# Fitting a minibinder to the helices and strands of a DUF1071 protein

A surface that mixes exposed nonpolar side chains with charged ones poses a double problem. A binder must shield the former from water while leaving the latter either solvated or paired. The site studied here, on a DUF1071 domain-containing protein from Neisseriaceae, presents such a mixture across several helices and strands. All structures and effects described come from computation, and none from experiment.

Target sequence: MKKEFPAQVWKTLAAVNVNEQTEKKQNLTYLSWAWAWQVLMEYYPQSSYEIHPEKTFADGSVEVSVSVTVSDGENSLTRYMWLPVIDHKNNAVKHPDAFIINKNKMRCLVKCIAMFGLGLYIYAGEDLPEAEKPVVPHQGINIEETTRALRQAANLDNLKAIFGHAWTAATKEQQPIIKDIYDHRKADFEAEQEAA

Starting minibinder, 79 residues: LVSAEYIYLMVSIKIYPLKDLGEVDLEDPEDQEKAFRILREQTEVAVKKMGKEFDEDYFRKYYDESWDRVREHDRRLRQ

The predicted pose of the binder on its target:
Amino acid sequence: MKKEFPAQVWKTLAAVNVNEQTEKKQNLTYLSWAWAWQVLMEYYPQSSYEIHPEKTFADGSVEVSVSVTVSDGENSLTRYMWLPVIDHKNNAVKHPDAFIINKNKMRCLVKCIAMFGLGLYIYAGEDLPEAEKPVVPHQGINIEETTRALRQAANLDNLKAIFGHAWTAATKEQQPIIKDIYDHRKADFEAEQEAA
Amino acid sequence: LVSAEYIYLMVSIKIYPLKDLGEVDLEDPEDQEKAFRILREQTEVAVKKMGKEFDEDYFRKYYDESWDRVREHDRRLRQ
């Protein structure tokens, strides 16, 4: 897998406007699973999903889980999501029927797709880091400030935190710049730990 | 308090980019703890902006579960 593929997937899918395709039920906003899957397939037609066998617990409650693989044919990226089977009031359902189980499987699938960037802000509904301003690929990061922060990181934990946040917001042109600095600083910290 | 499901999603969103880039080793307890400290602070800020209470032990419980499930799924993919 090419190392830039995860960021490219995120940038592509996070930029998709989902507002026209949302539904509202009981003050909650939902995204159609069929639409979400269609959009994913338009960008990454070799993608697939797997709905895993549900788990039933001793109290009769159920957990569903799904994996989604996003692929362009040369690269692939797989993510996993799980959630309890719930009713319309968000309470776990004991001994759920097949209709409720299936609804929750589809809900799980859409959330798993959201982990690649598609419609994520709907599920947070709140101030995610990118919600303060839409993650707009054309804006990127403040490269000068980020570079300085990476070079001034006090330890490996601080370095990793700065890089992780910046990577998500950076443009394609910016990502190699911060990656290079990060890799050199990480190697320096690891060398210091081995010498100690 | 935010739901466990919110935590599962938010933690997974942060863990997966790091895993994909090789910046964390899901098998390394030190990486798990280091990522926890960062995500705890970020989550506390976000939860308080929502007007909700943040409880570190509550967050730790669902964070550790999220880490374990991602690790176990990753193991299955490699088999």
């Amino acid at each position: 897998m090419k190392k830039e593929f995860p960021a490219q997937v995120w940038k592509t899918l996070a930029a998709v406007n989902v507002n026209e395709q949302t539904e509202k039920k009981q003050n909650l906003t939902y995204l159609s699973w069929a639409w979400a899957w269609q959009v994913l397939m338009e960008y990454y037609p070799q993608s697939s999903y797997e709905i895993h066998p549900e788990k039933t617990f001793a109290d009769g409650s159920v957990e569903v889980s799904v994996s989604v693989t996003v692929s362009d044919g040369e690269n692939s990226l797989t993510r996993y999501m799980w959630l309890p089977v719930i009713d319309h009031k968000n309470n776990a359902v004991k001994h759920p029927d097949a209709f409720i189980i299936n609804k929750n499987k589809m809900r799980c699938l859409v959330k798993c797709i959201a982990m690649f960037g598609l419609g994520l802000y709907i599920y947070a509904g709140e101030d995610l880091p990118e919600a303060e301003k839409p993650v707009v690929p054309h804006q990127g990061i403040n490269i000068e400030e980020t570079t300085r922060a990476l070079r001034q990181a006090a330890n490996l934990d601080n370095l990793k935190a700065i890089f992780g946040h910046a990577w998500t917001a950076a443009t394609k042109e910016q990502q190699p710049i911060i990656k290079d600095i990060y890799d050199h600083r990480k190697a320096d910290f690891e060398a210091e730990q081995e010498a100690a | 308090l935010v739901s466990a499901e919110y935590i599962y999603l938010m933690v997974s969103i942060k863990i997966y980019p790091l895993k994909d880039l090789g910046e964390v080793d899901l098998e390394d307890p030190e990486d798990q703890e280091k990522a926890f400290r960062i995500l705890r602070e970020q989550t506390e800020v976000a939860v308080k902006k929502m007007g909700k209470e943040f409880d570190e032990d509550y967050f730790r419980k669902y964070y550790d579960e999220s880490w374990d499930r991602v690790r176990e799924h990753d193991r299955r993919l490699r088999q």

The binder has three helices and meets the target mainly through helices 1 and 3. Each trial is compared with the parent sequence, meaning the best design so far. Target residues are always identified as such, and all others belong to the binder.

## Helix 1 and the contacts along the target's strands

Trial 1 combines Y6H in helix 1 with E65L in helix 3. Y6 grazes target A124, E126 and L128, while E65 lies near the like charge of target E63. The predicted effect is a large loss for binding. H6 hydrogen-bonds to the backbone of target Y123, and L65 rests against target W82, but S66 loses its contact with that ring. Leucine may simply displace its neighbor, although this hardly explains so large a loss.

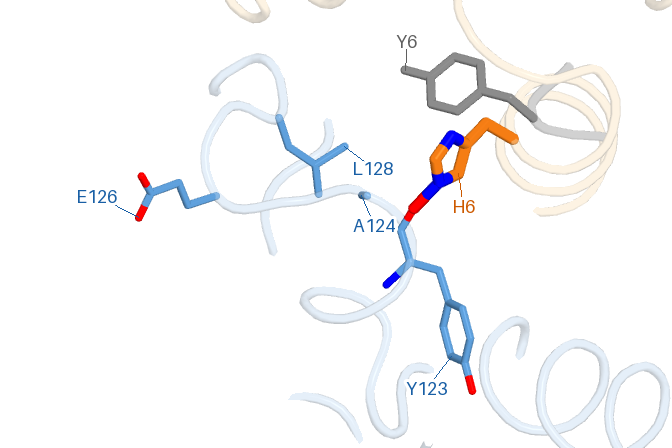
Y6H beside target Y123, A124, E126 and L128, with the old side chain in gray, the new one in orange and target residues in blue. The close-ups each come from a single predicted structure, whose polar contacts are dashed; a bond that most other predictions lack is treated as absent in the text.

Trial 2 introduces Y16N, L18F and L77F. Y16 lies against target R79 and M115 and hydrogen-bonds to the backbone of target Y80. L18 has no steady contact, and L77, in helix 3, touches target T78. The model says these mutations greatly weaken the interface. No reliable binding arrangement emerges. Asparagine is probably too short to replace tyrosine's contacts, but either phenylalanine could contribute.

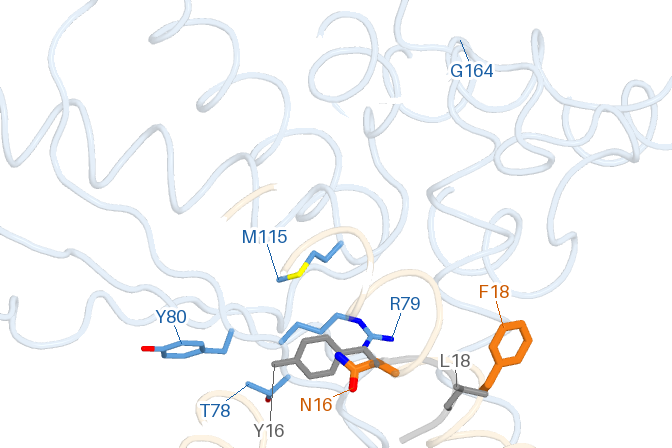
Y16N and L18F with target T78, R79, Y80 and M115.

Trial 3 tests L18E, E23D and R69H. Neither L18 nor the loop residue E23 holds a lasting contact. R69, in helix 3, forms a salt bridge with target E63 and leans on target W82, though it is also near the positive target K55. The variant is predicted to bind far more weakly than the parent sequence. Its position on the target is uncertain. Histidine, shorter and mostly neutral, would be a poor substitute in the salt bridge.

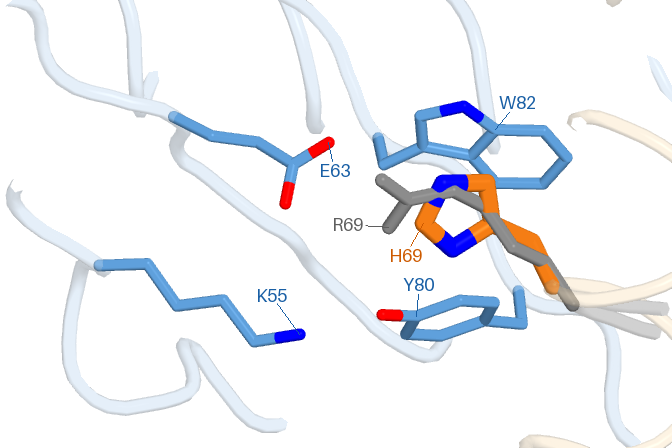
R69H, superimposed on the parent's pose, near target K55, E63, Y80 and W82.

Trial 4 makes Y16F, R37Q and E65K. Y16 bridges target R79, Y80 and M115, R37 in helix 2 has no steady partner, and E65 neighbors target E63. The set appears highly detrimental to predicted binding. The model cannot place the variant with confidence, even though lysine offers a charge complementary to target E63. Phenylalanine keeps the ring but lacks the hydroxyl, so the backbone hydrogen bond may matter, though this trial does not isolate it.

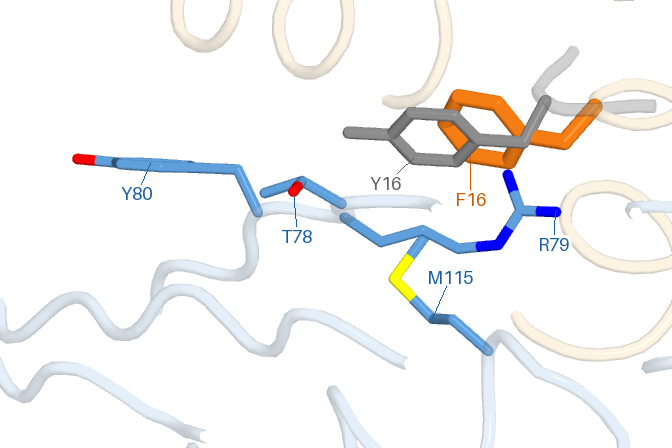
Y16F beside target T78, R79, Y80 and M115.

Trial 5 brings together L9V, M50K and S66Y, one in each helix. L9 sits against target M115 and L120, M50 against target E126, and S66 against target W82. With these mutations, the target is expected to find the binder a much looser partner. No dependable complex is obtained. Valine may fall short of the nonpolar patch, and tyrosine may be too bulky for the space serine occupies.

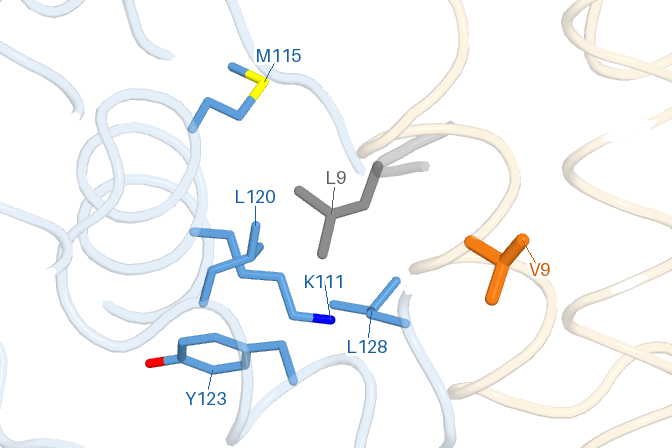
L9V, placed on the parent's pose, among target K111, M115, L120, Y123 and L128.

## The acidic residues of helix 1 and their helix 3 counterparts

Trial 6 combines E5I, D20F and R69E. E5 pairs with target R107 and K111 and touches target L83. D20 pairs with target R79 and touches target P6, while R69 pairs with target E63. By the predictions, this is a major loss for binding. The docking geometry becomes uncertain, plausibly because all these charge pairs are removed and E69 would repel target E63.

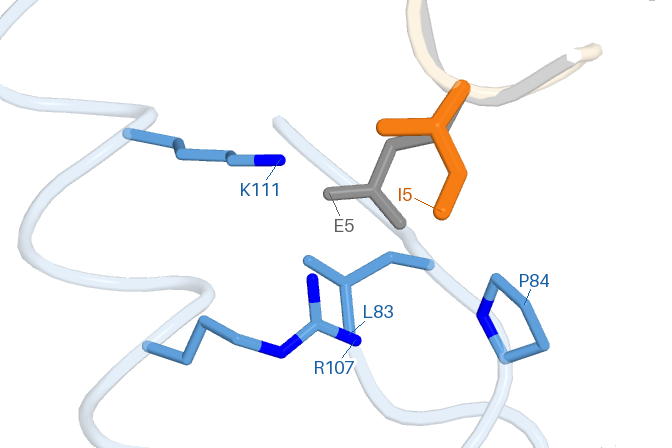
E5I, overlaid on the parent's pose, with target L83, P84, R107 and K111.

Trial 7 introduces E5H, K34Y and H73F. E5 faces target R107 and K111, and K34 in helix 2 has no stable contact. H73, in helix 3, hydrogen-bonds to target S67 and lies against target Y80. The modelled interface weakens sharply. The binder shifts, leaving H5 just brushing target D127 and Y34 without a partner. F73 touches target H52, S67, T78 and Y80, but this broader packing seems not to repay the lost polar interactions.

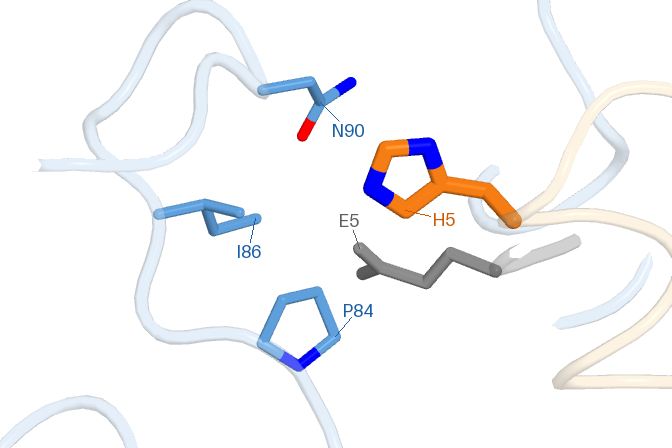
E5H near target P84, I86 and N90, with the parent superimposed on the variant's pose.

Trial 8 pairs D20V with H73V. The original residues supply the salt bridge to target R79 and the hydrogen bond to target S67, respectively. Built from the parent sequence, this variant is computed to be much the weaker binder. It has no trustworthy placement. Valine can make neither polar interaction, and its branching near the backbone is also unfavorable in helices.

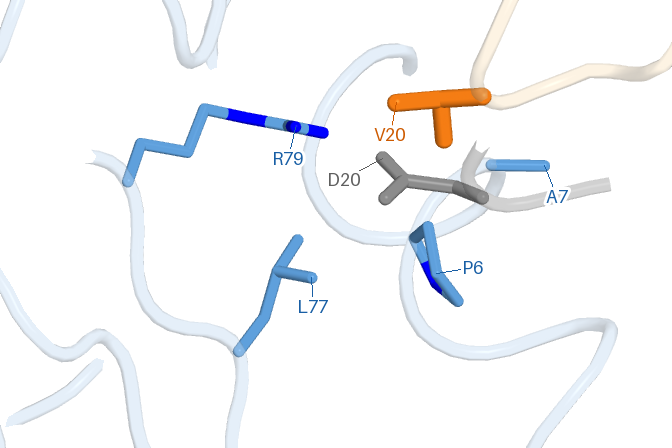
D20V beside target P6, A7, L77 and R79.

Trial 9 tests E5Y and D20F, replacing the acids that meet target R107, K111 and R79. The pair appears very damaging to predicted binding. The model finds no convincing way to dock it. Aromatic rings can associate with cations, but here they seem unable to stand in for carboxylates. R69 is retained, so the loss does not require removing its salt bridge as in trial 6.

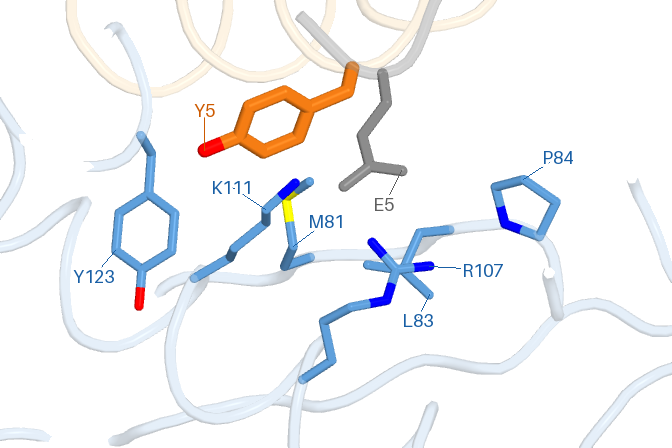
E5Y, set on the parent's pose, near target L83, P84, R107 and K111.

## The middle of helix 1 and the rim of the interface

Trial 10 makes S12W and Y16Q. S12 only skims target W82 and M115, whereas Y16 engages target R79, Y80 and M115. The target is predicted to find this variant a looser partner. The binder shifts, W12 scarcely reaches target M115, and Q16 keeps only the contact with target R79. Y8 now touches target M81 and hydrogen-bonds to the backbone of target Y80. That substitute bond may explain why the loss is smaller than with the other Y16 variants.

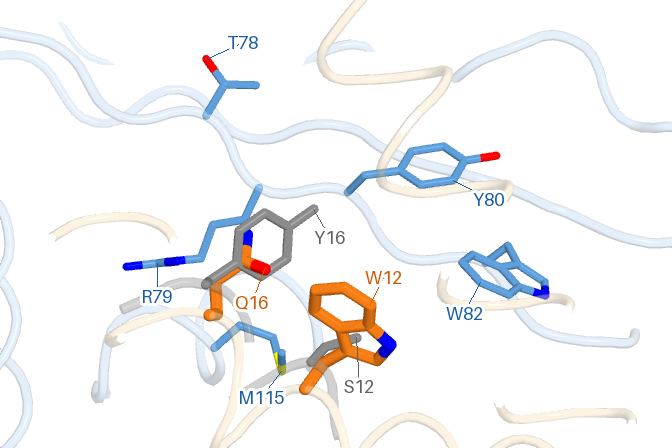
Y16Q and S12W with target R79, Y80, W82 and M115.

Trial 11 combines E23F in the loop with I38V in helix 2. Neither original residue contacts the target consistently. The computed result is a large loss for binding. The binder adopts a different pose, with F23 against target K3 and V38 still unengaged. The contacts do not explain the loss, although an exposed phenylalanine might favor a competing arrangement.

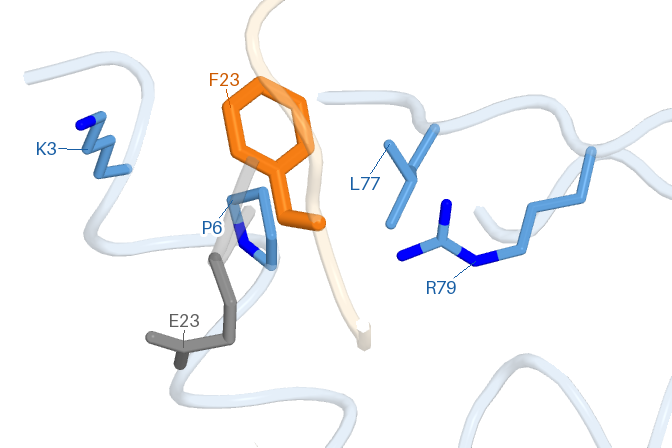
E23F with target K3, P6, L77 and R79, the parent laid onto the variant's pose.

Trial 12 introduces D20W and R69Y, at the residues paired with target R79 and E63. According to the model, the interface is severely weakened. No well-defined complex results. Both rings add surface but remove a complementary charge, which suggests that size is no replacement for charge pairing here.

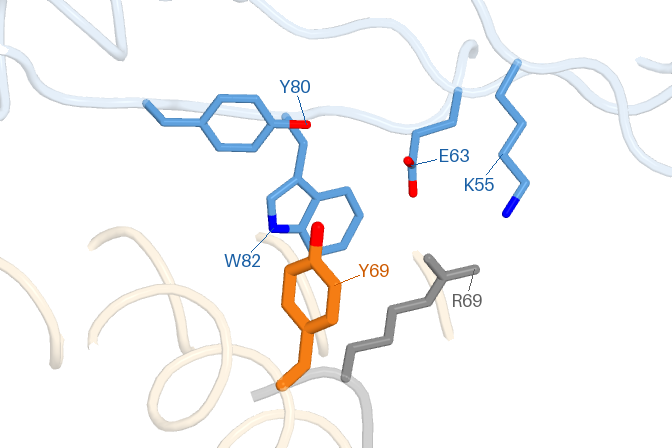
R69Y beside target K55, E63, Y80 and W82.

Trial 13 tests Y6E, M50F and E65Y. Y6 lightly touches target A124, E126 and L128, M50 rests on target E126, and E65 is close to target E63. Relative to the parent sequence, the variant is predicted to be a far weaker binder. In a shifted pose, E6 grazes target Y123 and F50 has no steady contact. Y65 hydrogen-bonds to target E63 and covers target W82. Y8, L9 and R69 gain contacts with target M81, Y123 and Y80, respectively, while S66 leaves target W82. As in trial 1, new contacts accompany a loss, and the replacement of Y6 or the displacement of S66 could underlie both results.

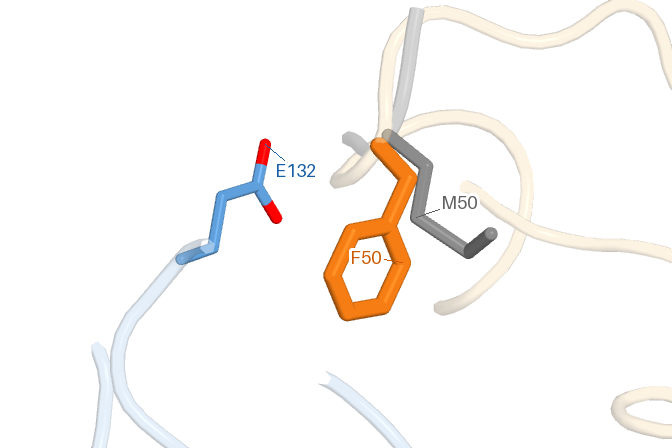
M50F and target E132, with the parent overlaid on the variant's pose.

## Target W82 and the face around target M115

Trial 14 pairs Y8W in helix 1 with S66T in helix 3. Both original residues lie against target W82. The pair appears beneficial to predicted binding. W8 keeps that contact and extends to target L83 and P84, T66 stays on target W82, and E5 also reaches target P84. The larger ring and the added methyl group probably fill out the packing while sparing the polar contacts, though their contributions cannot be separated. Both mutations enter the parent sequence.

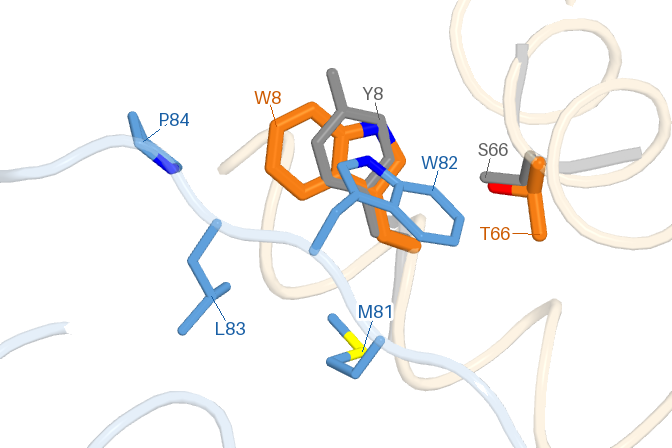
Y8W and S66T against target M81, W82, L83 and P84.

Trial 15 makes I13K and D20L. I13 nestles against target M115 and L120, and D20 pairs with target R79. With these mutations, the binder is expected to be a far looser partner for the target. Its placement is unresolved. The likely problem is a double mismatch, with a charge facing a nonpolar patch and a hydrocarbon facing a charge.

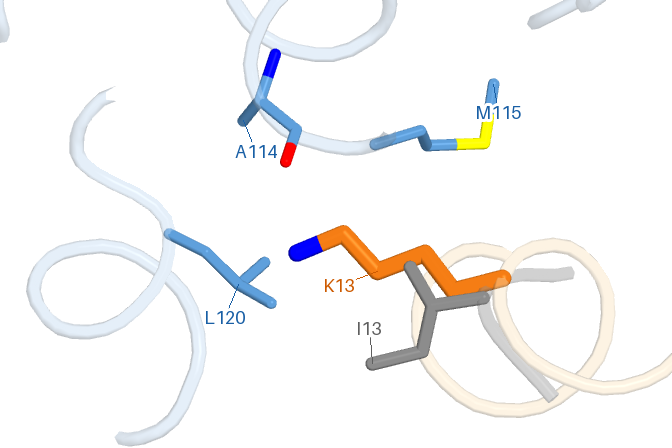
I13K, superimposed on the parent's pose, near target A114, M115 and L120.

Trial 16 combines M10S and I13M. M10 touches target A124, and I13 touches target M115 and L120. The predictions indicate a heavy loss for binding. The binder takes a different pose, in which S10 just reaches target M115 and M13 contacts target M81, K111, A114, M115, L120 and Y123. These wider contacts belong to a less favorable arrangement. Losing the bulk of M10 or the compact shape of I13 may disturb the original fit.

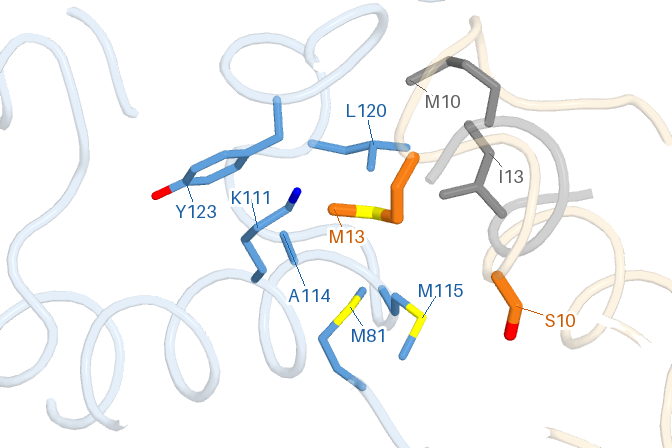
I13M and M10S with target M81, K111, M115, L120 and Y123, the parent placed on the variant's pose.

Trial 17 introduces A4P and P17I in helix 1 and I38K in helix 2. A4 and I38 have no steady contact, and P17 grazes target R79. The model says the set strengthens the interface. None of the new residues holds a lasting contact, but I13 gains one with target W10 while W8 loses target L83. The benefit is probably indirect. Proline is tolerated near the start of a helix but disrupts backbone hydrogen bonding further along, so these mutations may seat helix 1 better. No single mutation can be credited, and all three are carried forward.

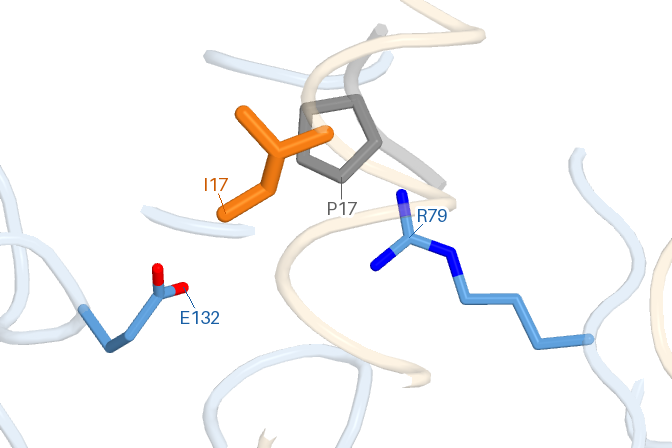
P17I with target R79 and E132.

## The complete interface

The best design carries A4P, Y8W, P17I, I38K and S66T. Its modelled interface is confident, and it is predicted to bind far better than the starting design.

Final sequence: LVSPEYIWLMVSIKIYILKDLGEVDLEDPEDQEKAFRKLREQTEVAVKKMGKEFDEDYFRKYYDETWDRVREHDRRLRQ

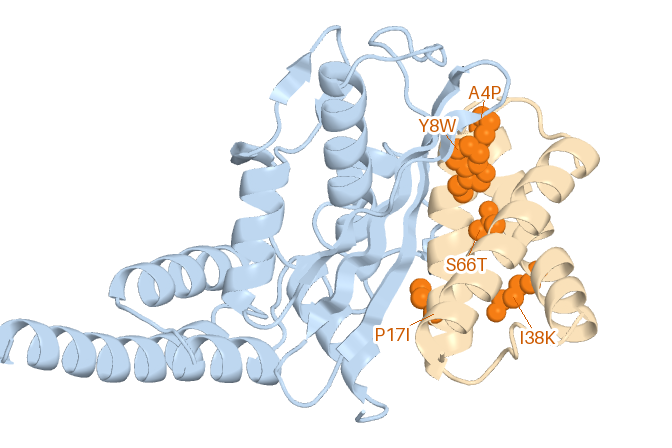
The final complex, with the target in pale blue, the binder in pale orange and side chains that differ from the start as orange spheres.

The predictions favor a nonpolar center on helix 1, with L9 and I13 covering target M115 and L120, and M10 meeting target A124 and L128. Target W82 suits a large aromatic residue at position 8 and a small one, such as threonine, at 66. Position 16 favors tyrosine, which combines packing with a hydrogen bond to the backbone of target Y80.

Around this center, the predictions favor acids at 5 and 20 for target R107, K111 and R79, arginine at 69 for target E63, and a hydrogen-bonding ring at 73 for target S67 and Y80. Y6, K14 and L77 complete the rim at target D127, E132 and T78. Because every trial changes several residues, these preferences remain inferences. The predictions disfavor trading salt bridges for nonpolar bulk, shortening or charging the central side chains, and adding contacts at the cost of moving the binder from its pose.